# Replacements in a minibinder against a winged helix-turn-helix protein

The target is a winged helix-turn-helix domain-containing protein from Microbacteriaceae.

Target sequence, possibly a single domain: MHDAISGTSRLITLRFLLENPGSTRTQLVEGSGLTPSTARIVLRELEELGYVEADVTGDRNGRPVHYAARRDVLTDDLTAFVAWMLR

Starting binder sequence: SNPRLDALGRKFVSNMRELVAAGEISEDMMIKIIIVMLEIFQEGQENGIPIDETQAIIKEEVMADAREEGLDEDKVAEGIQPLLDMMEELSQ

The two are predicted to dock like this:
């Protein structure tokens, strides 16, 4: 319980974005059943790791951000991705 | 770090890349297989499912996906074995 994000939440997010590239956080929440706070944390974590890209960087100035999974990063960094998900 | 897990991880990635290079699976199918395997593993761990039962569910789902796509099931089964071994190691 002390970990903020489960491995399942990360995988749900990646699967959703692979199937629905360009989705907003609201669309992820509505389509996946994640809470808004979990979705925000997972998207930030995946973006920081490079597994997800956003169409806007830096200050988002109130506009919705659209996300897509980076297939090229996942395939190029596969050992690291698998190790990260299994921690 | 755990040298056995490192070796299994490298073998798994090598197996997956070889299958893609040979045209046996696509890159998209490789990503799907990995995500399906990890999702079932994580759910099994969260729900206290014994690892041998979790592995059986994983194999069934991956083989069903391979069959649906017309893939060589024996090659896919061989390819994913090191990741299954990693999961067993992590569950002990």
């Amino acid at each position: 319980m002390h970990d903020a994000i489960s491995g399942t939440s990360r995988l749900i997010t990646l699967r959703f974005l692979l199937e629905n590239p360009g989705s907003t956080r609201t669309q992820l929440v509505e389509g996946s059943g994640l809470t808004p706070s979990t979705a925000r944390i997972v998207l930030r974590e995946l973006e920081e790791l490079g597994y997800v890209e956003a169409d806007v960087t830096g200050d988002r100035n109130g506009r919705p951000v659209h996300y897509a999974a980076r297939r090229d990063v996942l395939t190029d960094d596969l050992t690291a991705f698998v190790a990260w998900m299994l921690r | 770090s755990n040298p056995r897990l490192d070796a299994l991880g490298r073998k798994f990635v090598s197996n997956m890349r070889e299958l893609v290079a040979a045209g046996e699976i696509s890159e998209d199918m490789m990503i799907k297989i990995i995500i399906v395997m990890l999702e079932i593993f994580q759910e099994g761990q969260e729900n206290g499912i014994p690892i041998d039962e979790t592995q059986a569910i994983i194999k069934e789902e991956v083989m069903a996906d391979a069959r649906e796509e017309g893939l060589d099931e024996d090659k896919v089964a061989e390819g994913i074995q090191p990741l299954l071994d990693m999961m067993e190691e992590l569950s002990q």

All structures and binding outcomes described here are computed predictions, not measurements.

## Trial 1: M30W and I34V

The starting design is the first reference. In its helix 2, M30 rests against target T75 and L78, and I34 against L78. Together, the replacements are predicted to weaken binding and are dropped. The model cannot place the variant reliably. A bulky indole or a shortened neighbor could disturb packing around target L78, but their effects are not separated.

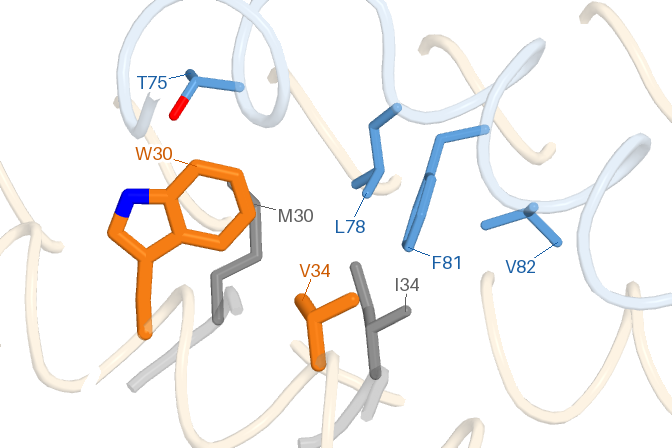
M30W and I34V beside target T75, L78, F81 and V82, with old side chains in gray, new ones in orange and target residues in blue. The close-ups each come from a single predicted structure, whose polar contacts are dashed; the text follows the consensus of the predictions, so the two can differ.

## Trial 2: E27D

Binder E27, in helix 2, only grazes target T75. With aspartate, the modelled interaction is about as strong, and the reference stands. D27 sits more firmly against T75, but this contact, made with the same charge, apparently adds little.

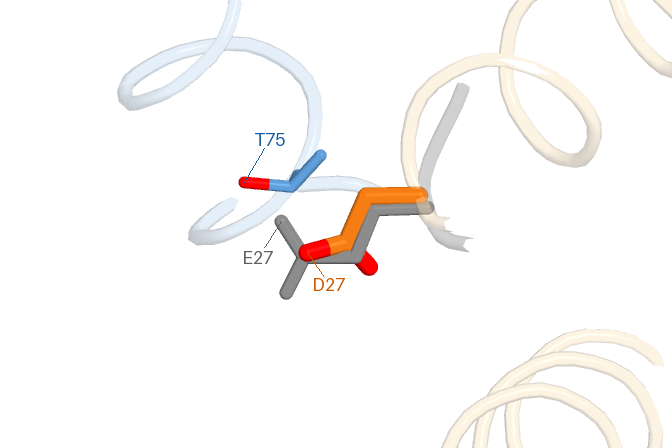
E27D beside target T75.

## Trial 3: G9P, A21E and I80L

Binder G9 and A21 in helix 1 and I80 in helix 4 have no consistent target contact. Predicted binding is essentially unchanged, and none of the replacements is kept. P9 meets target V82 and A83, while E21 and L80 stay off the interface. Binder V13 gains target V82, and binder L90 loses target L86. These shifts may cancel, or proline's strain on a helix may offset the added packing.

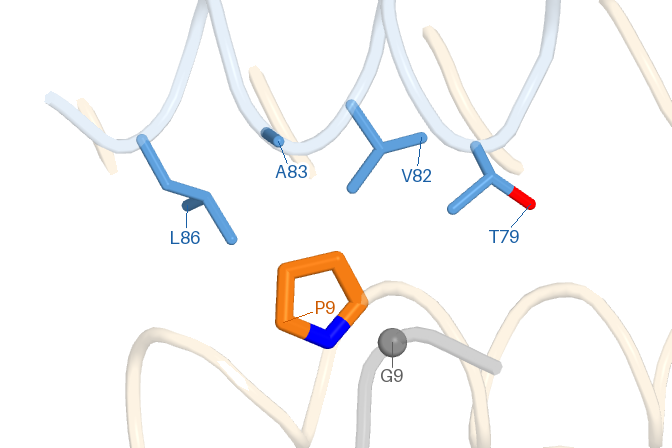
G9P with target T79, V82, A83 and L86.

## Trial 4: E46V

Binder E46, in helix 2, hydrogen-bonds to target T8. The valine variant is about as likely to bind, by the model, and is not adopted. V46 only brushes T8 and its side chain cannot hydrogen-bond, which suggests that the original bond brings little net benefit.

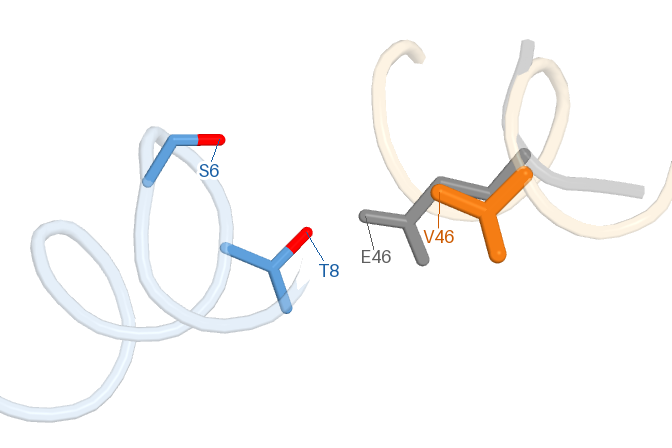
E46V near target S6 and T8.

## Trial 5: I31L and V36T

In binder helix 2, I31 lies against target R71 and T75, while V36 has no regular partner on the target. The modelled interaction gets stronger, and the variant becomes the reference. L31 touches the same residues and T36 makes no lasting contact, so the contacts do not explain the gain. Leucine's greater preference for helices is one possible contribution.

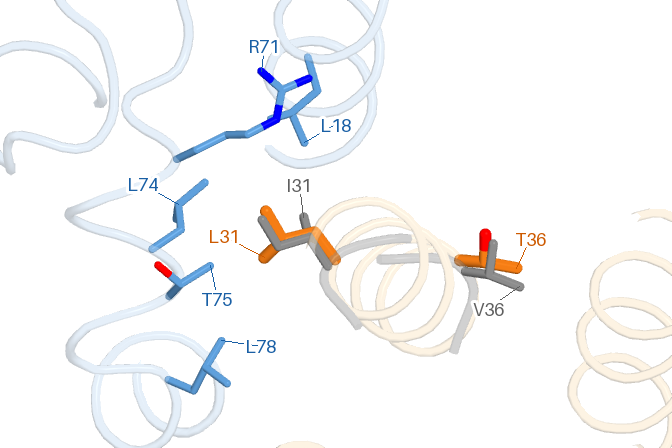
I31L and V36T with target L18, R71, L74, T75 and L78.

## Trial 6: F12V and R17Y

In binder helix 1, F12 lightly touches target V82, and R17 hydrogen-bonds to the backbone of target T75. This variant is less likely to bind, by the model, and is set aside. No dependable complex emerges. Tyrosine may fail to reproduce arginine's backbone bond, or the smaller valine may leave a gap in the binder.

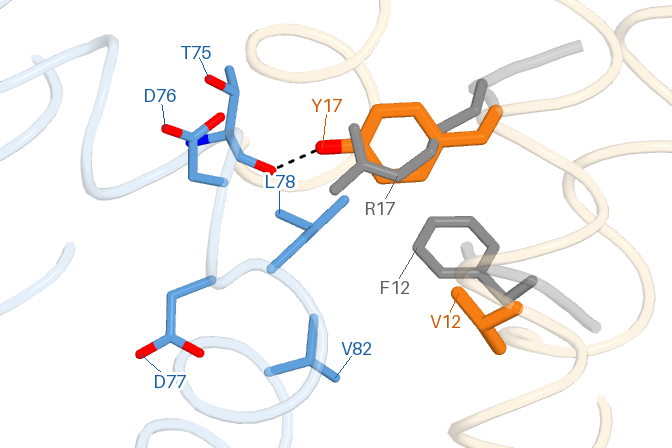
F12V and R17Y with target T75, D76, D77, L78 and V82.

## Trial 7: F12M

Binder F12, in marginal contact with target V82, now changes alone. Predicted binding stays level, so the reference keeps phenylalanine. M12 settles against V82, and the flexible hydrophobic chain seems to be an adequate substitute for the ring without offering more.

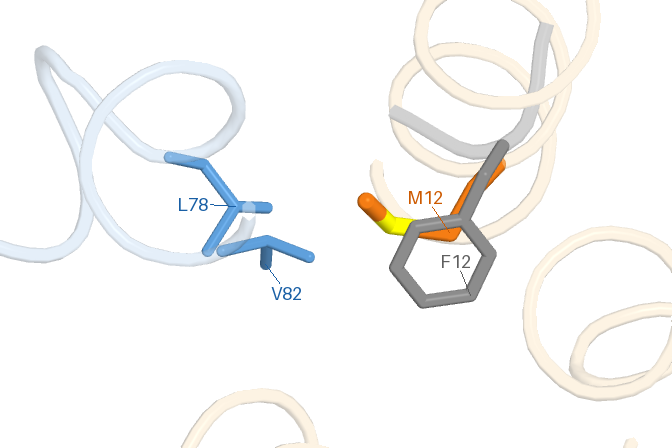
F12M near target L78 and V82.

## Trial 8: E46D

Binder E46, the hydrogen-bond partner of target T8, is shortened by one methylene group. The replacement is predicted to strengthen binding and enters the reference. D46 hardly reaches T8. Binder Q42 now leans on T8 but loses its bond to the target M85 backbone. Binder F12 and I34 gain target V82 and F81, respectively, while binder L31 loses target T75. Since valine brings no gain here, a short side chain that stays acidic may allow a better seating.

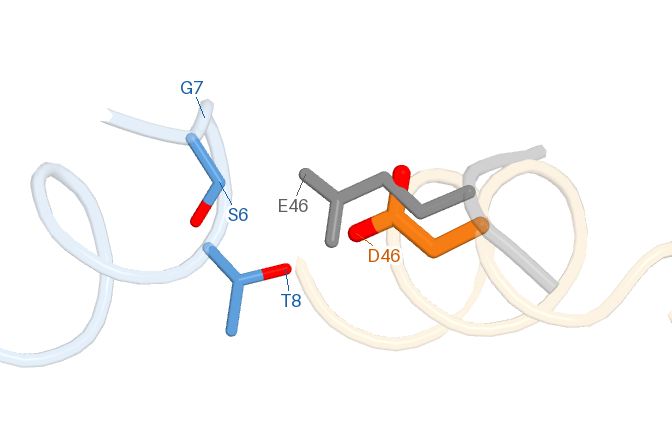
E46D beside target S6, G7 and T8.

## Trial 9: L38K, E43K and D46N

In binder helix 2, L38 nestles among target L11, M85 and L86, while E43 and D46 skim target T8. The modelled interaction gets much weaker, and all three replacements are discarded. The variant has no reliable placement. Burying lysine's charge in the hydrophobic site of L38 is a plausible cause, although the two lost acids may also matter.

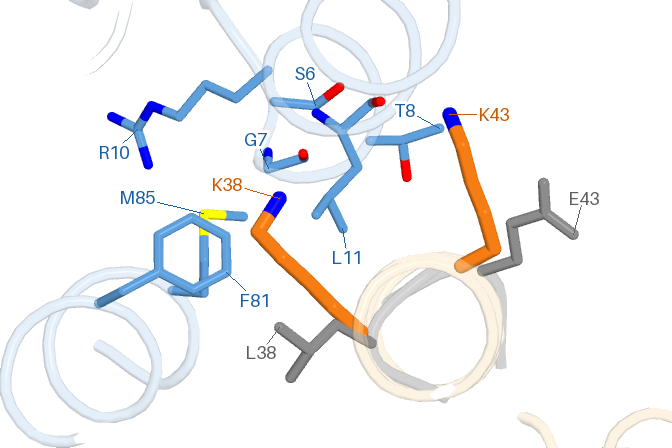
L38K and E43K, laid onto the earlier design's pose, with target residues including T8, R10, L11, F81 and M85.

## Trial 10: M30Y

Binder M30 contacts target L78 in the reference. Tyrosine makes the design far less likely to bind, by the model, so methionine stays. The bound arrangement is too uncertain to assign contacts. A rigid aromatic ring probably fits poorly where a slender chain lies, which is consistent with the variant containing M30W.

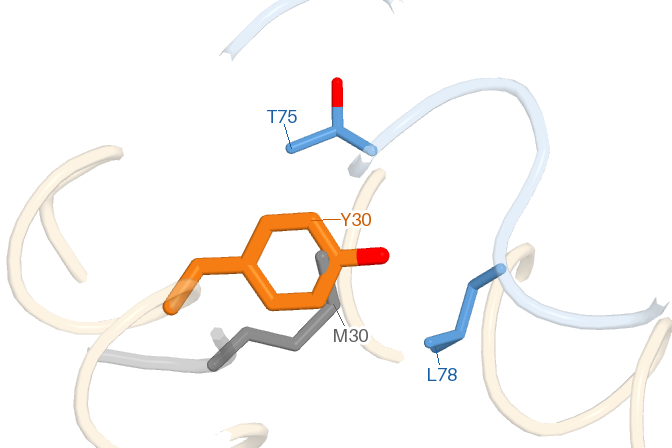
M30Y next to target T75 and L78.

## Trial 11: V13I and M30Q

Binder V13, in helix 1, sits against target L78 and T79, and binder M30 shares L78. The pair is predicted to weaken binding and is not carried forward. Both new residues keep those partners, but binder F12 loses target V82. A polar amide may suit L78 less well than methionine does, or the larger isoleucine may nudge helix 1.

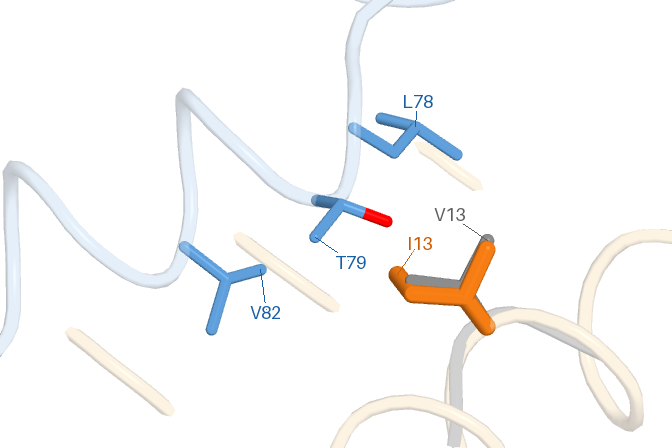
V13I with target L78, T79 and V82.

## Trial 12: G9L

Binder G9, in helix 1, has no side chain and no persistent target contact. With leucine the modelled interaction gets stronger, giving a new reference. L9 spans target T79, V82 and A83. Binder R17, L31 and I35 pick up target L78, T75 and L11, respectively, while binder F12 and Q42 lose their packing with target V82 and T8. Leucine likely covers an unused, mostly nonpolar patch while supporting the helix better than glycine or proline.

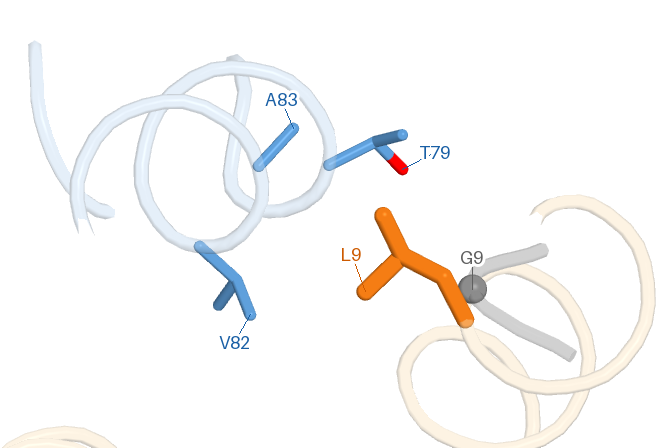
G9L facing target T79, V82 and A83.

## Trial 13: E18Q

Binder E18, in helix 1, lies off the interface. The replacement has no appreciable effect on predicted binding, and the reference is retained. Q18 also finds no partner, so the charge here appears unimportant.

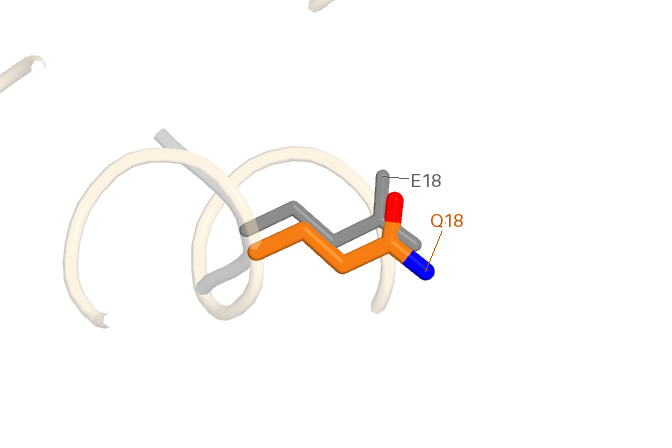
E18Q, with no target residue near enough to be drawn.

## Trial 14: D28L

Binder D28, early in helix 2, forms a salt bridge with target R71. The leucine variant is more likely to bind, by the model, and becomes the reference. L28 lies against target L18 and R71. Binder L31 trades target T75 for L18 and L74, binder I35 adds target L14, and binder R17 loses target L78. The broader hydrophobic contact probably outweighs a salt bridge that must compete with water.

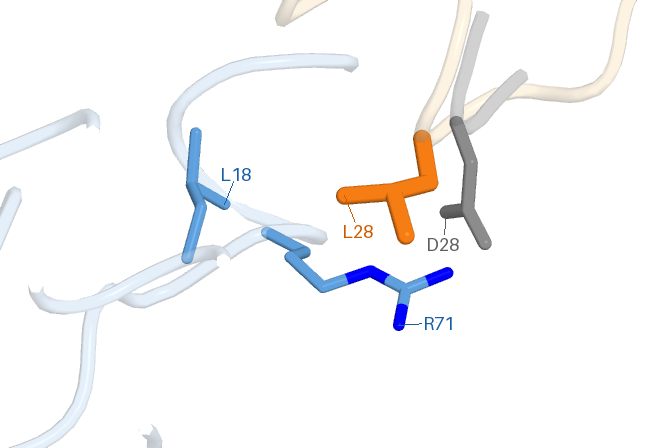
D28L beside target L18 and R71.

## Trial 15: I35Y

Binder I35, midway along helix 2, fits against target L11, L14 and R15. Tyrosine is predicted to weaken binding sharply and is rejected. The model settles on no trustworthy complex. The site seems sized for an aliphatic residue, with too little room for a ring and its hydroxyl.

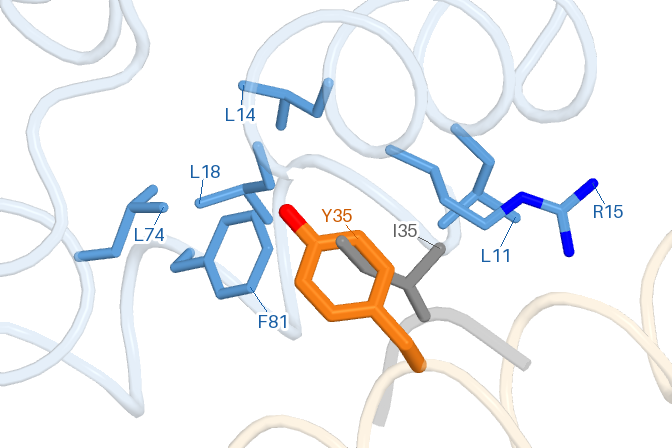
I35Y among target L11, L14, R15, L18, L74 and F81.

## Trial 16: F12W and T36W

In the current reference, binder F12 just reaches target V82, and binder T36 now hydrogen-bonds to target R15. With two tryptophans the modelled interaction gets far weaker, and neither is kept. The binder's placement is unresolved. Losing the threonine's bond or crowding by either indole could be responsible.

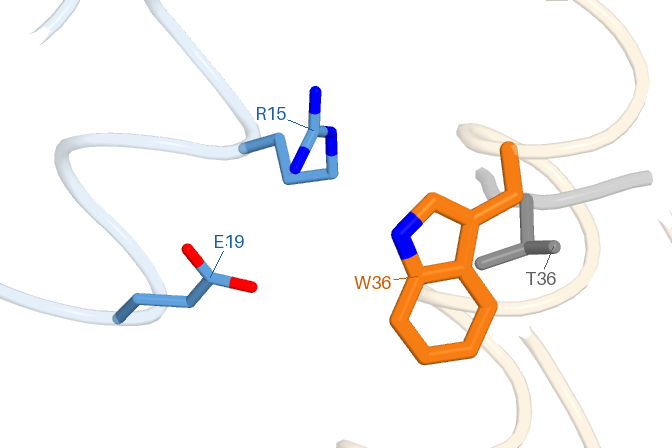
T36W near target R15 and E19.

## Trial 17: E18Q, I34T and Q42I

Binder E18 has no target partner, and binder I34 contacts target L78. Binder Q42, in helix 2, touches target G7 and again bonds to the target M85 backbone. The combination is predicted to strengthen binding, and all three replacements join the reference.

Q18 stays off the interface, T34 retains L78, and I42 rests on target T8. Binder K32 gains a salt bridge with target E19, and binder L38 adds target F81 and V82. Because E18Q alone makes no difference in an earlier reference, the gain more plausibly comes from position 34, 42 or both, perhaps through closer seating of helix 2.

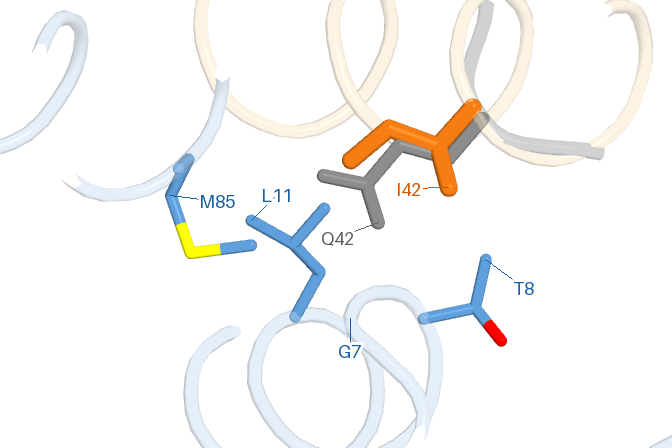
Q42I with target G7, T8, L11 and M85.

## Trial 18: E39K

Binder E39, in helix 2, touches target L11, hydrogen-bonds to the target I12 backbone and forms a salt bridge with target R15. By the model, the lysine variant is much less likely to bind, so glutamate remains. K39 contacts I12 but loses both polar interactions and brings a positive charge close to R15. Exchanging attraction for repulsion is the likely cause.

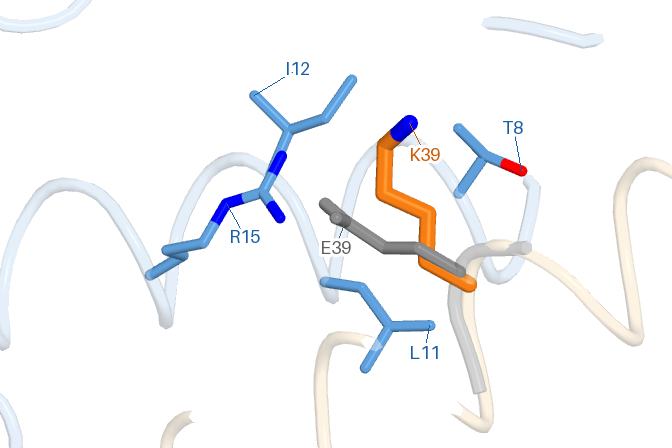
E39K with target T8, L11, I12 and R15.

## Trial 19: F41T

Binder F41, in helix 2, leans on target L86. The modelled interaction is about the same with threonine, and the reference is unchanged. T41 scarcely meets L86, and binder M86 in helix 4 also loses that target residue. This part of the packing appears dispensable.

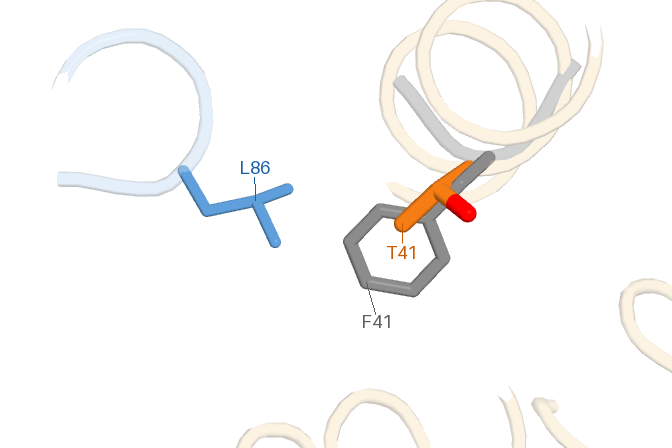
F41T beside target L86.

## The final design: G9L, E18Q, D28L, I31L, I34T, V36T, Q42I and E46D

The best design is the reference from trial 17. Its modelled interaction is far stronger than that of the starting design, and its interface is predicted with confidence.

Final binder sequence: SNPRLDALLRKFVSNMRQLVAAGEISELMMLKITITMLEIFIEGQDNGIPIDETQAIIKEEVMADAREEGLDEDKVAEGIQPLLDMMEELSQ

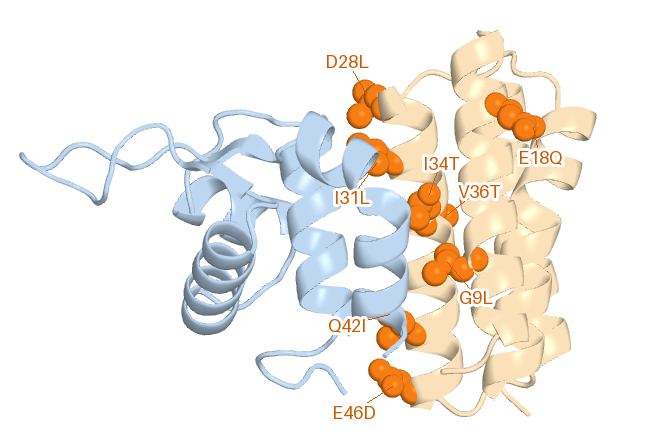
The whole final complex, with the target in pale blue, the binder in pale orange and side chains that differ from the start as orange spheres.

## What the predictions favor

The predictions favor a largely aliphatic binder face. On helix 1, L9 and V13 cover target L78, T79, V82 and A83. On helix 2, L28 and L31 meet target L18 and R71, M30 meets target L78, and I35 and L38 extend across target L11, L14, F81, M85 and L86. Leucine at binder positions 9 and 28 and aspartate at 46 each improve predicted binding as single replacements, whereas L31, T34, T36 and I42 are supported only in combinations.

Beside this face, the model favors complementary polar groups, most clearly an acid at binder position 39 opposite target R15. Binder T36 also bonds to R15, binder K32 pairs with target E19, and binder R17 bonds to the backbone of target T75 and D76. Binder positions 18, 27 and 41 tolerate the replacements tried.

The clearest things to avoid are tyrosine at binder positions 30 and 35 and a positive charge at 39. Combined replacements also argue, less directly, against lysine at 38 and bulky aromatics at 17 and 36.